# Nanobody design against a Comamonadaceae OmpR/PhoB-type domain-containing protein

Target sequence: MFEQNSPHIAVLDPSPRTRWHASRAVKMLGYTPVVFAHVDELISQVAPGGNFEAMLLSIPSAPDDVQKLVGQVRETLRYHTPLIMSARKRQIRGLSLLHAGPDDAVLPEPSTFEEMYFMLEFFLRQRNRPVVPRSLDWQEFSLLSPFDMVDVAGTEIRLTPIEFDLAAEFFRHMNRPLDREHLEMIGWQSGVAAGSRTLDANVSKLRRKLGLYVDQPHGLSLHAVWGMGYQLSQLGKREAPGTWTFPADFRVASAAPSQLST

Starting nanobody, numbered sequentially along the chain: EVQLAESGGGLVEPGGSLRLSCAASGRSISDYIMGWGRQAPGKQRELVATITSDGTAIYVDSVKGRFTISRDNAKNTVYLQMNSLKPEDTAVYYCNALGRSSEGFYQWSWGQGTQVTVSS

In silico complex, binder last:
Amino acid sequence: MFEQNSPHIAVLDPSPRTRWHASRAVKMLGYTPVVFAHVDELISQVAPGGNFEAMLLSIPSAPDDVQKLVGQVRETLRYHTPLIMSARKRQIRGLSLLHAGPDDAVLPEPSTFEEMYFMLEFFLRQRNRPVVPRSLDWQEFSLLSPFDMVDVAGTEIRLTPIEFDLAAEFFRHMNRPLDREHLEMIGWQSGVAAGSRTLDANVSKLRRKLGLYVDQPHGLSLHAVWGMGYQLSQLGKREAPGTWTFPADFRVASAAPSQLST
Amino acid sequence: EVQLAESGGGLVEPGGSLRLSCAASGRSISDYIMGWGRQAPGKQRELVATITSDGTAIYVDSVKGRFTISRDNAKNTVYLQMNSLKPEDTAVYYCNALGRSSEGFYQWSWGQGTQVTVSS
Repeated sequence: MFEQNSPHIAVLDPSPRTRWHASRAVKMLGYTPVVFAHVDELISQVAPGGNFEAMLLSIPSAPDDVQKLVGQVRETLRYHTPLIMSARKRQIRGLSLLHAGPDDAVLPEPSTFEEMYFMLEFFLRQRNRPVVPRSLDWQEFSLLSPFDMVDVAGTEIRLTPIEFDLAAEFFRHMNRPLDREHLEMIGWQSGVAAGSRTLDANVSKLRRKLGLYVDQPHGLSLHAVWGMGYQLSQLGKREAPGTWTFPADFRVASAAPSQLST
Repeated sequence: EVQLAESGGGLVEPGGSLRLSCAASGRSISDYIMGWGRQAPGKQRELVATITSDGTAIYVDSVKGRFTISRDNAKNTVYLQMNSLKPEDTAVYYCNALGRSSEGFYQWSWGQGTQVTVSS
């Protein structure tokens, strides 16, 4: 997901929920989000001419504040930085009245997370910018952005956003331990997600939902690494990808389907 | 993608008039919000006027009563009639088109611009 040299996309949005929404979409597409709650933070933290691939900018409802905000952003960022302005449909004409640059765009509000992801993906593709594919594949597993869903050998499993983001990180770092602080940052960036004491609960649910136990047939184990955090490990080559069991009803009697192969 | 070409700029004395034209190609402008912006030396590009697909026009205060935007969808062309020109109107004038993509977001297309110079 994120790389040390990934291009940066700025996000300016005073609402924690929609800010997290935008930041997550940016990360899913393979970019490093740099988030700001207020324009004052942008001004204080970004040297003049700051270099971003784009800025996702939440447009306030009050007309007087819009012109001031856009002007301040333009003075702070590199001249041609695309502004992707999230705004209600009736505000769109007024935004063309401002200092619209050649690569600016408007994302109409309201939008679902999936709609925002698809619009941002399309915007980036139109500019010949790389995006991470929607499917992260590992053997019989397909992690499906932005749907928070994993397909395991044809069975679709819905995850929460936190569970999905953790799963994606574990699969990207197969056989490498991930420390607790790293995992907490993945799941709880922007402070919208639950507190850090829920990491163990989310890992436990993820393990159960995807059948990532040492004794399960598809050869993957999501396990604790004492004193560090967690690791998704490949347990060696399996003769066939296995059927796995779902949580709660598992107790021994939860039968794998008859198509279990050995 | 719509492509825009401006014409009609030039040198004119204060109080004079010019008519700018913006010829669109590649797509019909009938569903676009069309407009004119301008960029004076050392300043950022600013709006001058917009016109919706149904013909509703909006102007910035500094040009209201002096400038008129109009559109001719059959000719795929937008006009800016500029009267009572002032030295402050000196700028490169750009035509723009704002339209909705198939993915639902809005994007601008801009022309190359035409120079308007108002001086005695």

All structures and binding effects here come from computer modelling, not from measurement.

## T56→F and S101→Y

Binder T56, in CDR2, makes a backbone hydrogen bond to target R93, while S101, in CDR3, has no steady contact. With both swapped for aromatics, predicted affinity falls sharply relative to the starting design.

The variant has no reliable pose, so its contacts cannot be read. Either ring might crowd its loop. The starting design remains the incumbent, the best so far.

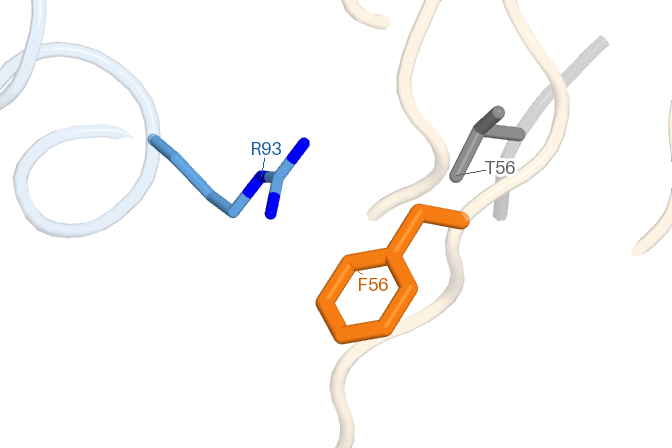
T56→F beside target R93, with the old side chain in gray, the new one in orange and target residues in blue. Each close-up shows one of several predicted models, with close polar atoms joined by dashes; the text counts only contacts that most of the models share.

## T52→K and Q107→L

In CDR2, binder T52 packs against target R93. In CDR3, Q107 only grazes target D104, A105, F123 and Q126. With lysine and leucine in their places, the binder is predicted to bind much less readily.

No dependable pose emerges, and both swaps are dropped. A longer, positive side chain beside an arginine could be unfavorable, but the leucine may also contribute.

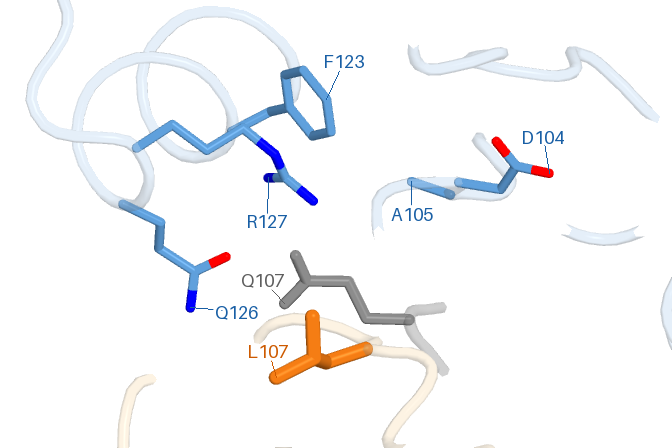
Q107→L laid onto the earlier design's pose, near target D104, A105, F123, Q126 and R127.

## Y106→F and W108→V

Both positions are in CDR3. Binder Y106 rests on target I92 and P108 and forms a backbone-to-backbone hydrogen bond with target V106. Binder W108 lies across target M85, L95, S96, A100, D104, A105 and V106. The predicted outcome is a large loss of binding.

The complex cannot be placed confidently, so the incumbent stays. Valine probably leaves much of the tryptophan's broad, largely nonpolar patch uncovered, although the lost tyrosine hydroxyl is not tested separately.

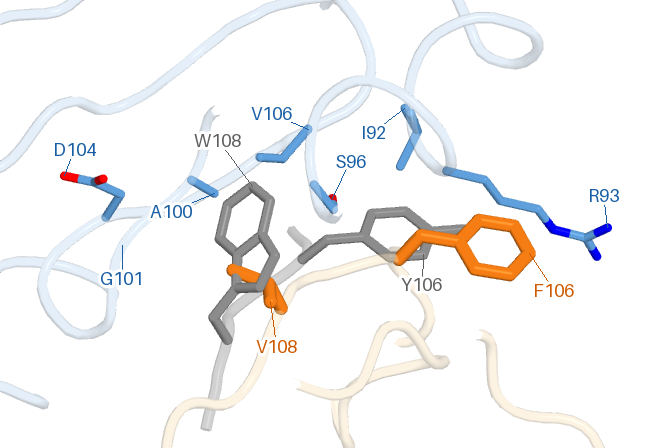
W108→V and Y106→F with target I92, R93, S96, A100, G101, D104 and V106.

## L98→A

Binder L98, in CDR3, packs against target I92 and S96. For the L98→A variant, modelled binding deteriorates severely.

No trustworthy pose is found, and leucine is kept. Alanine is probably too short to reach these helical residues, which suggests that the position needs nonpolar bulk.

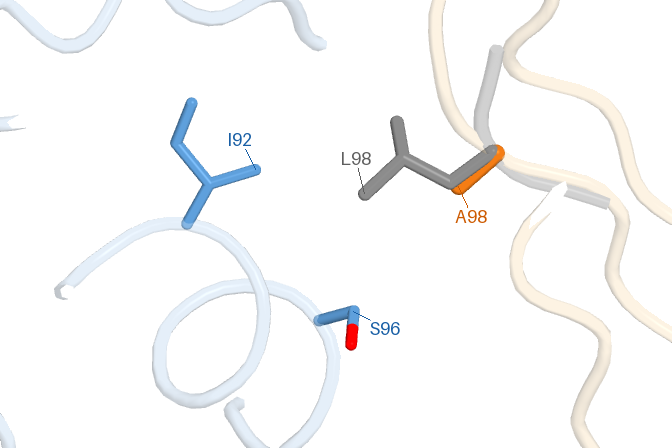
L98→A laid onto the earlier design's pose, next to target I92 and S96.

## L98→F and E103→S

This step enlarges the binder leucine that meets target I92 and S96, and shortens CDR3 residue E103, which leans on target F122. The pair sends predicted affinity steeply down.

The pose is uncertain, and the incumbent stands. Serine may lack the reach to cover target F122, but this step alone cannot separate the swaps.

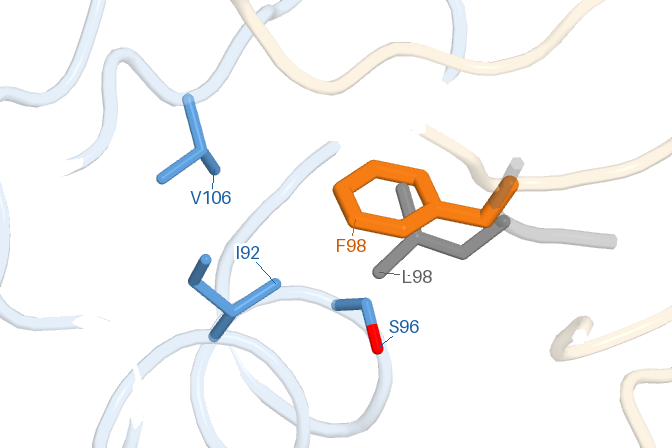
L98→F with target I92, S96 and V106.

## Y106→N

Binder Y106 sets its ring against target I92 and P108 while its backbone bonds to target V106. Given asparagine here, the binder is expected to bind far less readily.

The variant yields no convincing pose and is discarded. Asparagine could in principle make the same backbone bond, so the likelier problem is a small polar group replacing a ring on a nonpolar surface.

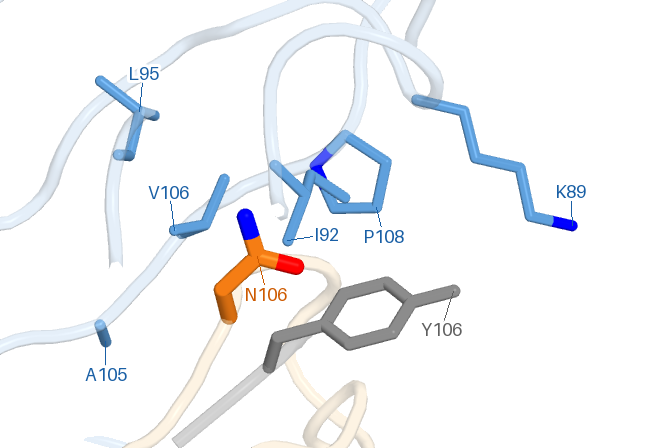
Y106→N laid onto the earlier design's pose, among target K89, I92, L95, A105, V106 and P108.

## T52→Y and Y106→F

Binder T52 touches target R93, and binder Y106 covers target I92 and P108. The computed outcome of these swaps is a large loss of binding.

With no reliable pose, neither is carried forward. Both replacements tried at 52 are larger than threonine, hinting at limited room. However, both variants carrying Y106→F also fare badly, so the cause stays open.

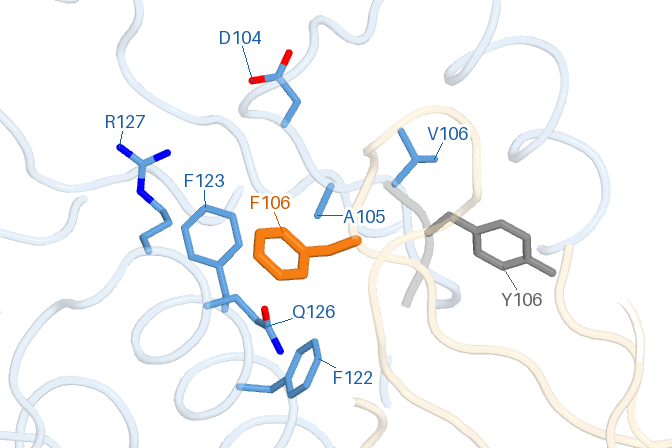
Y106→F with target D104, A105, V106, F122, F123, Q126 and R127.

## T56→S and Q107→R

Binder T56 holds target R93 through a backbone hydrogen bond, and binder Q107 brushes target D104, A105, F123 and Q126. For this variant, predicted binding improves, and it becomes the incumbent.

S56 also hydrogen-bonds to target R93, while R107 only skims target D104, A105, F122 and Q126. Elsewhere, binder I33 gains packing on target S96 as binder W108 loses it. Arginine may suit the nearby acidic D104, but the contacts do not clearly explain the gain or assign it to either swap.

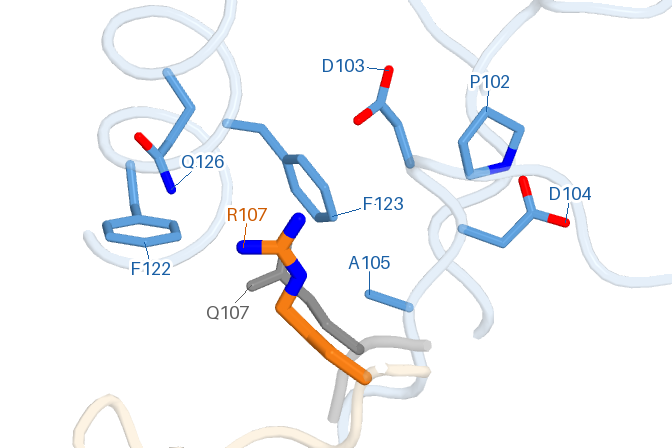
Q107→R near target P102, D103, D104, A105, F122, F123 and Q126.

## L98→F

In the incumbent, binder L98 packs only against target S96. Swapping it alone for phenylalanine moves predicted affinity up, and the swap is kept.

F98 reaches target I92, S96 and V106. Binder W108 regains target S96, while binder S56 loses its bond to target R93. The ring probably fills nonpolar space that leucine leaves open and alanine cannot reach. This casts suspicion on E103→S in the earlier pairing, though the background has since changed.

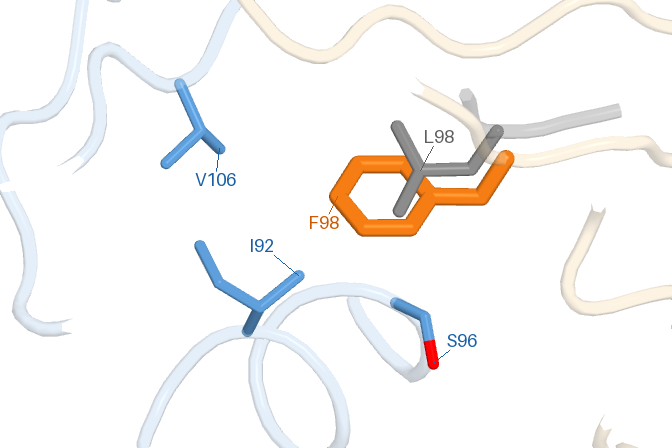
L98→F against target I92, S96 and V106.

## I33→N

Binder I33, in CDR1, packs against target R93 and S96. With asparagine there, the binder is predicted to bind more readily, giving a new incumbent.

N33 still packs on target S96 and now hydrogen-bonds both to that serine and to the backbone of target R93. The amide appears to satisfy polar groups that isoleucine can only cover.

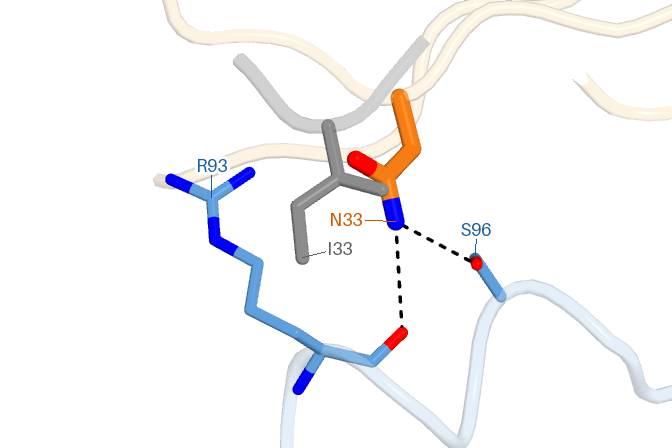
I33→N beside target R93 and S96.

## E103→Q and Y106→W

Binder E103 lies against target F122. Binder Y106 contacts target I92 and P108, with its backbone bonded to target V106. The predicted outcome is a gain in binding, and both swaps join the incumbent.

Q103 keeps the contact with target F122. W106 retains the tyrosine's contacts and extends to target R93. A broader ring may cover this surface better, and a neutral side chain of glutamate's length may sit more comfortably on a phenyl ring. Neither swap is isolated, so they share the credit.

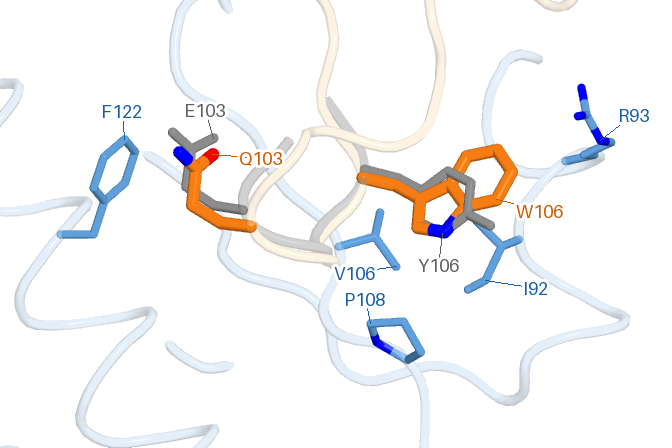
Y106→W and E103→Q with target I92, R93, V106, P108 and F122.

## F105→Y

Binder F105, in CDR3, nestles against target M119 and F122. For the F105→Y variant, modelled binding deteriorates badly.

No credible pose remains, and phenylalanine stays. The only addition is a hydroxyl, which probably meets a snug, oily site with no room or hydrogen-bond partner for it.

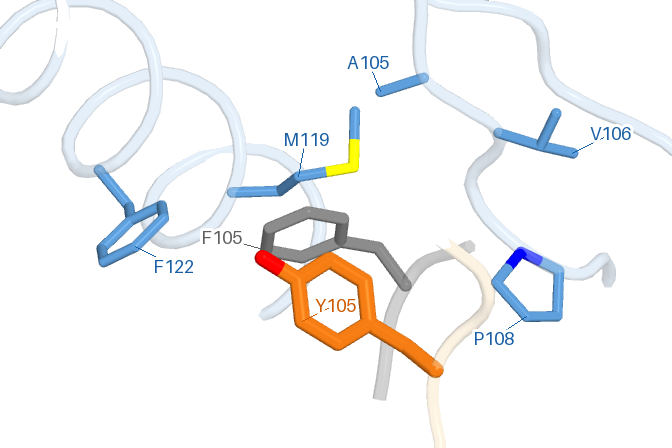
F105→Y laid onto the earlier design's pose, among target A105, V106, P108, M119 and F122.

## S53→Q

Binder S53, in CDR2, makes only glancing contact with target R93. With glutamine, predicted affinity is essentially flat, so the incumbent is unchanged.

Q53 does form a hydrogen bond to target R93. A bond between flexible side chains may gain little over their bonds to water.

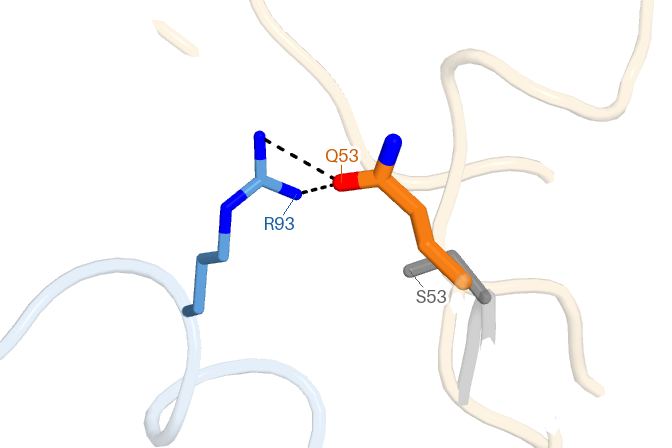
S53→Q next to target R93.

## F98→V and R107→H

Binder F98 now packs against target I92, R93, S96 and V106, whereas binder R107 just brushes target D104 and A105. Carrying valine and histidine, the binder is expected to bind much less readily.

The pose becomes unreliable, and both swaps are rejected. Losing bulk at 98 fits the alanine result, though losing the positive charge at 107 could also matter.

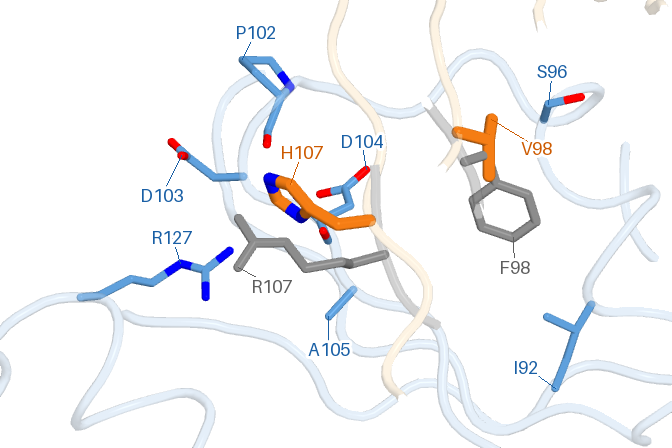
F98→V and R107→H with target I92, S96, P102, D103, D104, A105 and R127.

## The best design

The last incumbent carries I33→N, T56→S, L98→F, E103→Q, Y106→W and Q107→R. Its predicted binding is far better than the starting design's, and its interface is modelled with confidence.

Sequence: EVQLAESGGGLVEPGGSLRLSCAASGRSISDYNMGWGRQAPGKQRELVATITSDGSAIYVDSVKGRFTISRDNAKNTVYLQMNSLKPEDTAVYYCNAFGRSSQGFWRWSWGQGTQVTVSS

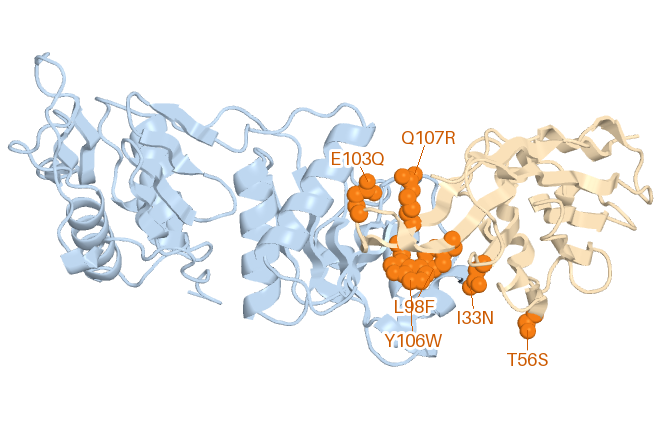
The whole final complex, with the target in pale blue, the binder in pale orange and side chains that differ from the start as orange spheres.

## What this target wants

The predictions favor an aromatic CDR3 spread over the target's nonpolar surface. Binder 98 does best as phenylalanine against target I92, R93, S96 and V106. Binder 106 suits a large ring over target I92 and P108, with its backbone bonded to target V106. Binder W108 covers the patch around target M85, L95 and A100. At target M119 and F122, the preference is for plain phenylalanine at binder 105, with the longer polar Q103 alongside on F122.

Polar contacts complete the modelled interface. Asparagine is favored at binder 33, where it bonds to target S96 and the R93 backbone, and binder D31 also bonds to R93. The framework contributes too, with Q44 at target R74 and Y79, L47 at target L97 and H99, and W110 along target A100 to P102.

The predictions argue against a small side chain at binder 98, a small polar one at 106 and a hydroxyl on the ring at 105. Shrinking 103 or 108 and enlarging 52 or 56 also look risky, though these are seen only in paired swaps. An extra hydrogen bond from binder 53 brings no clear predicted benefit.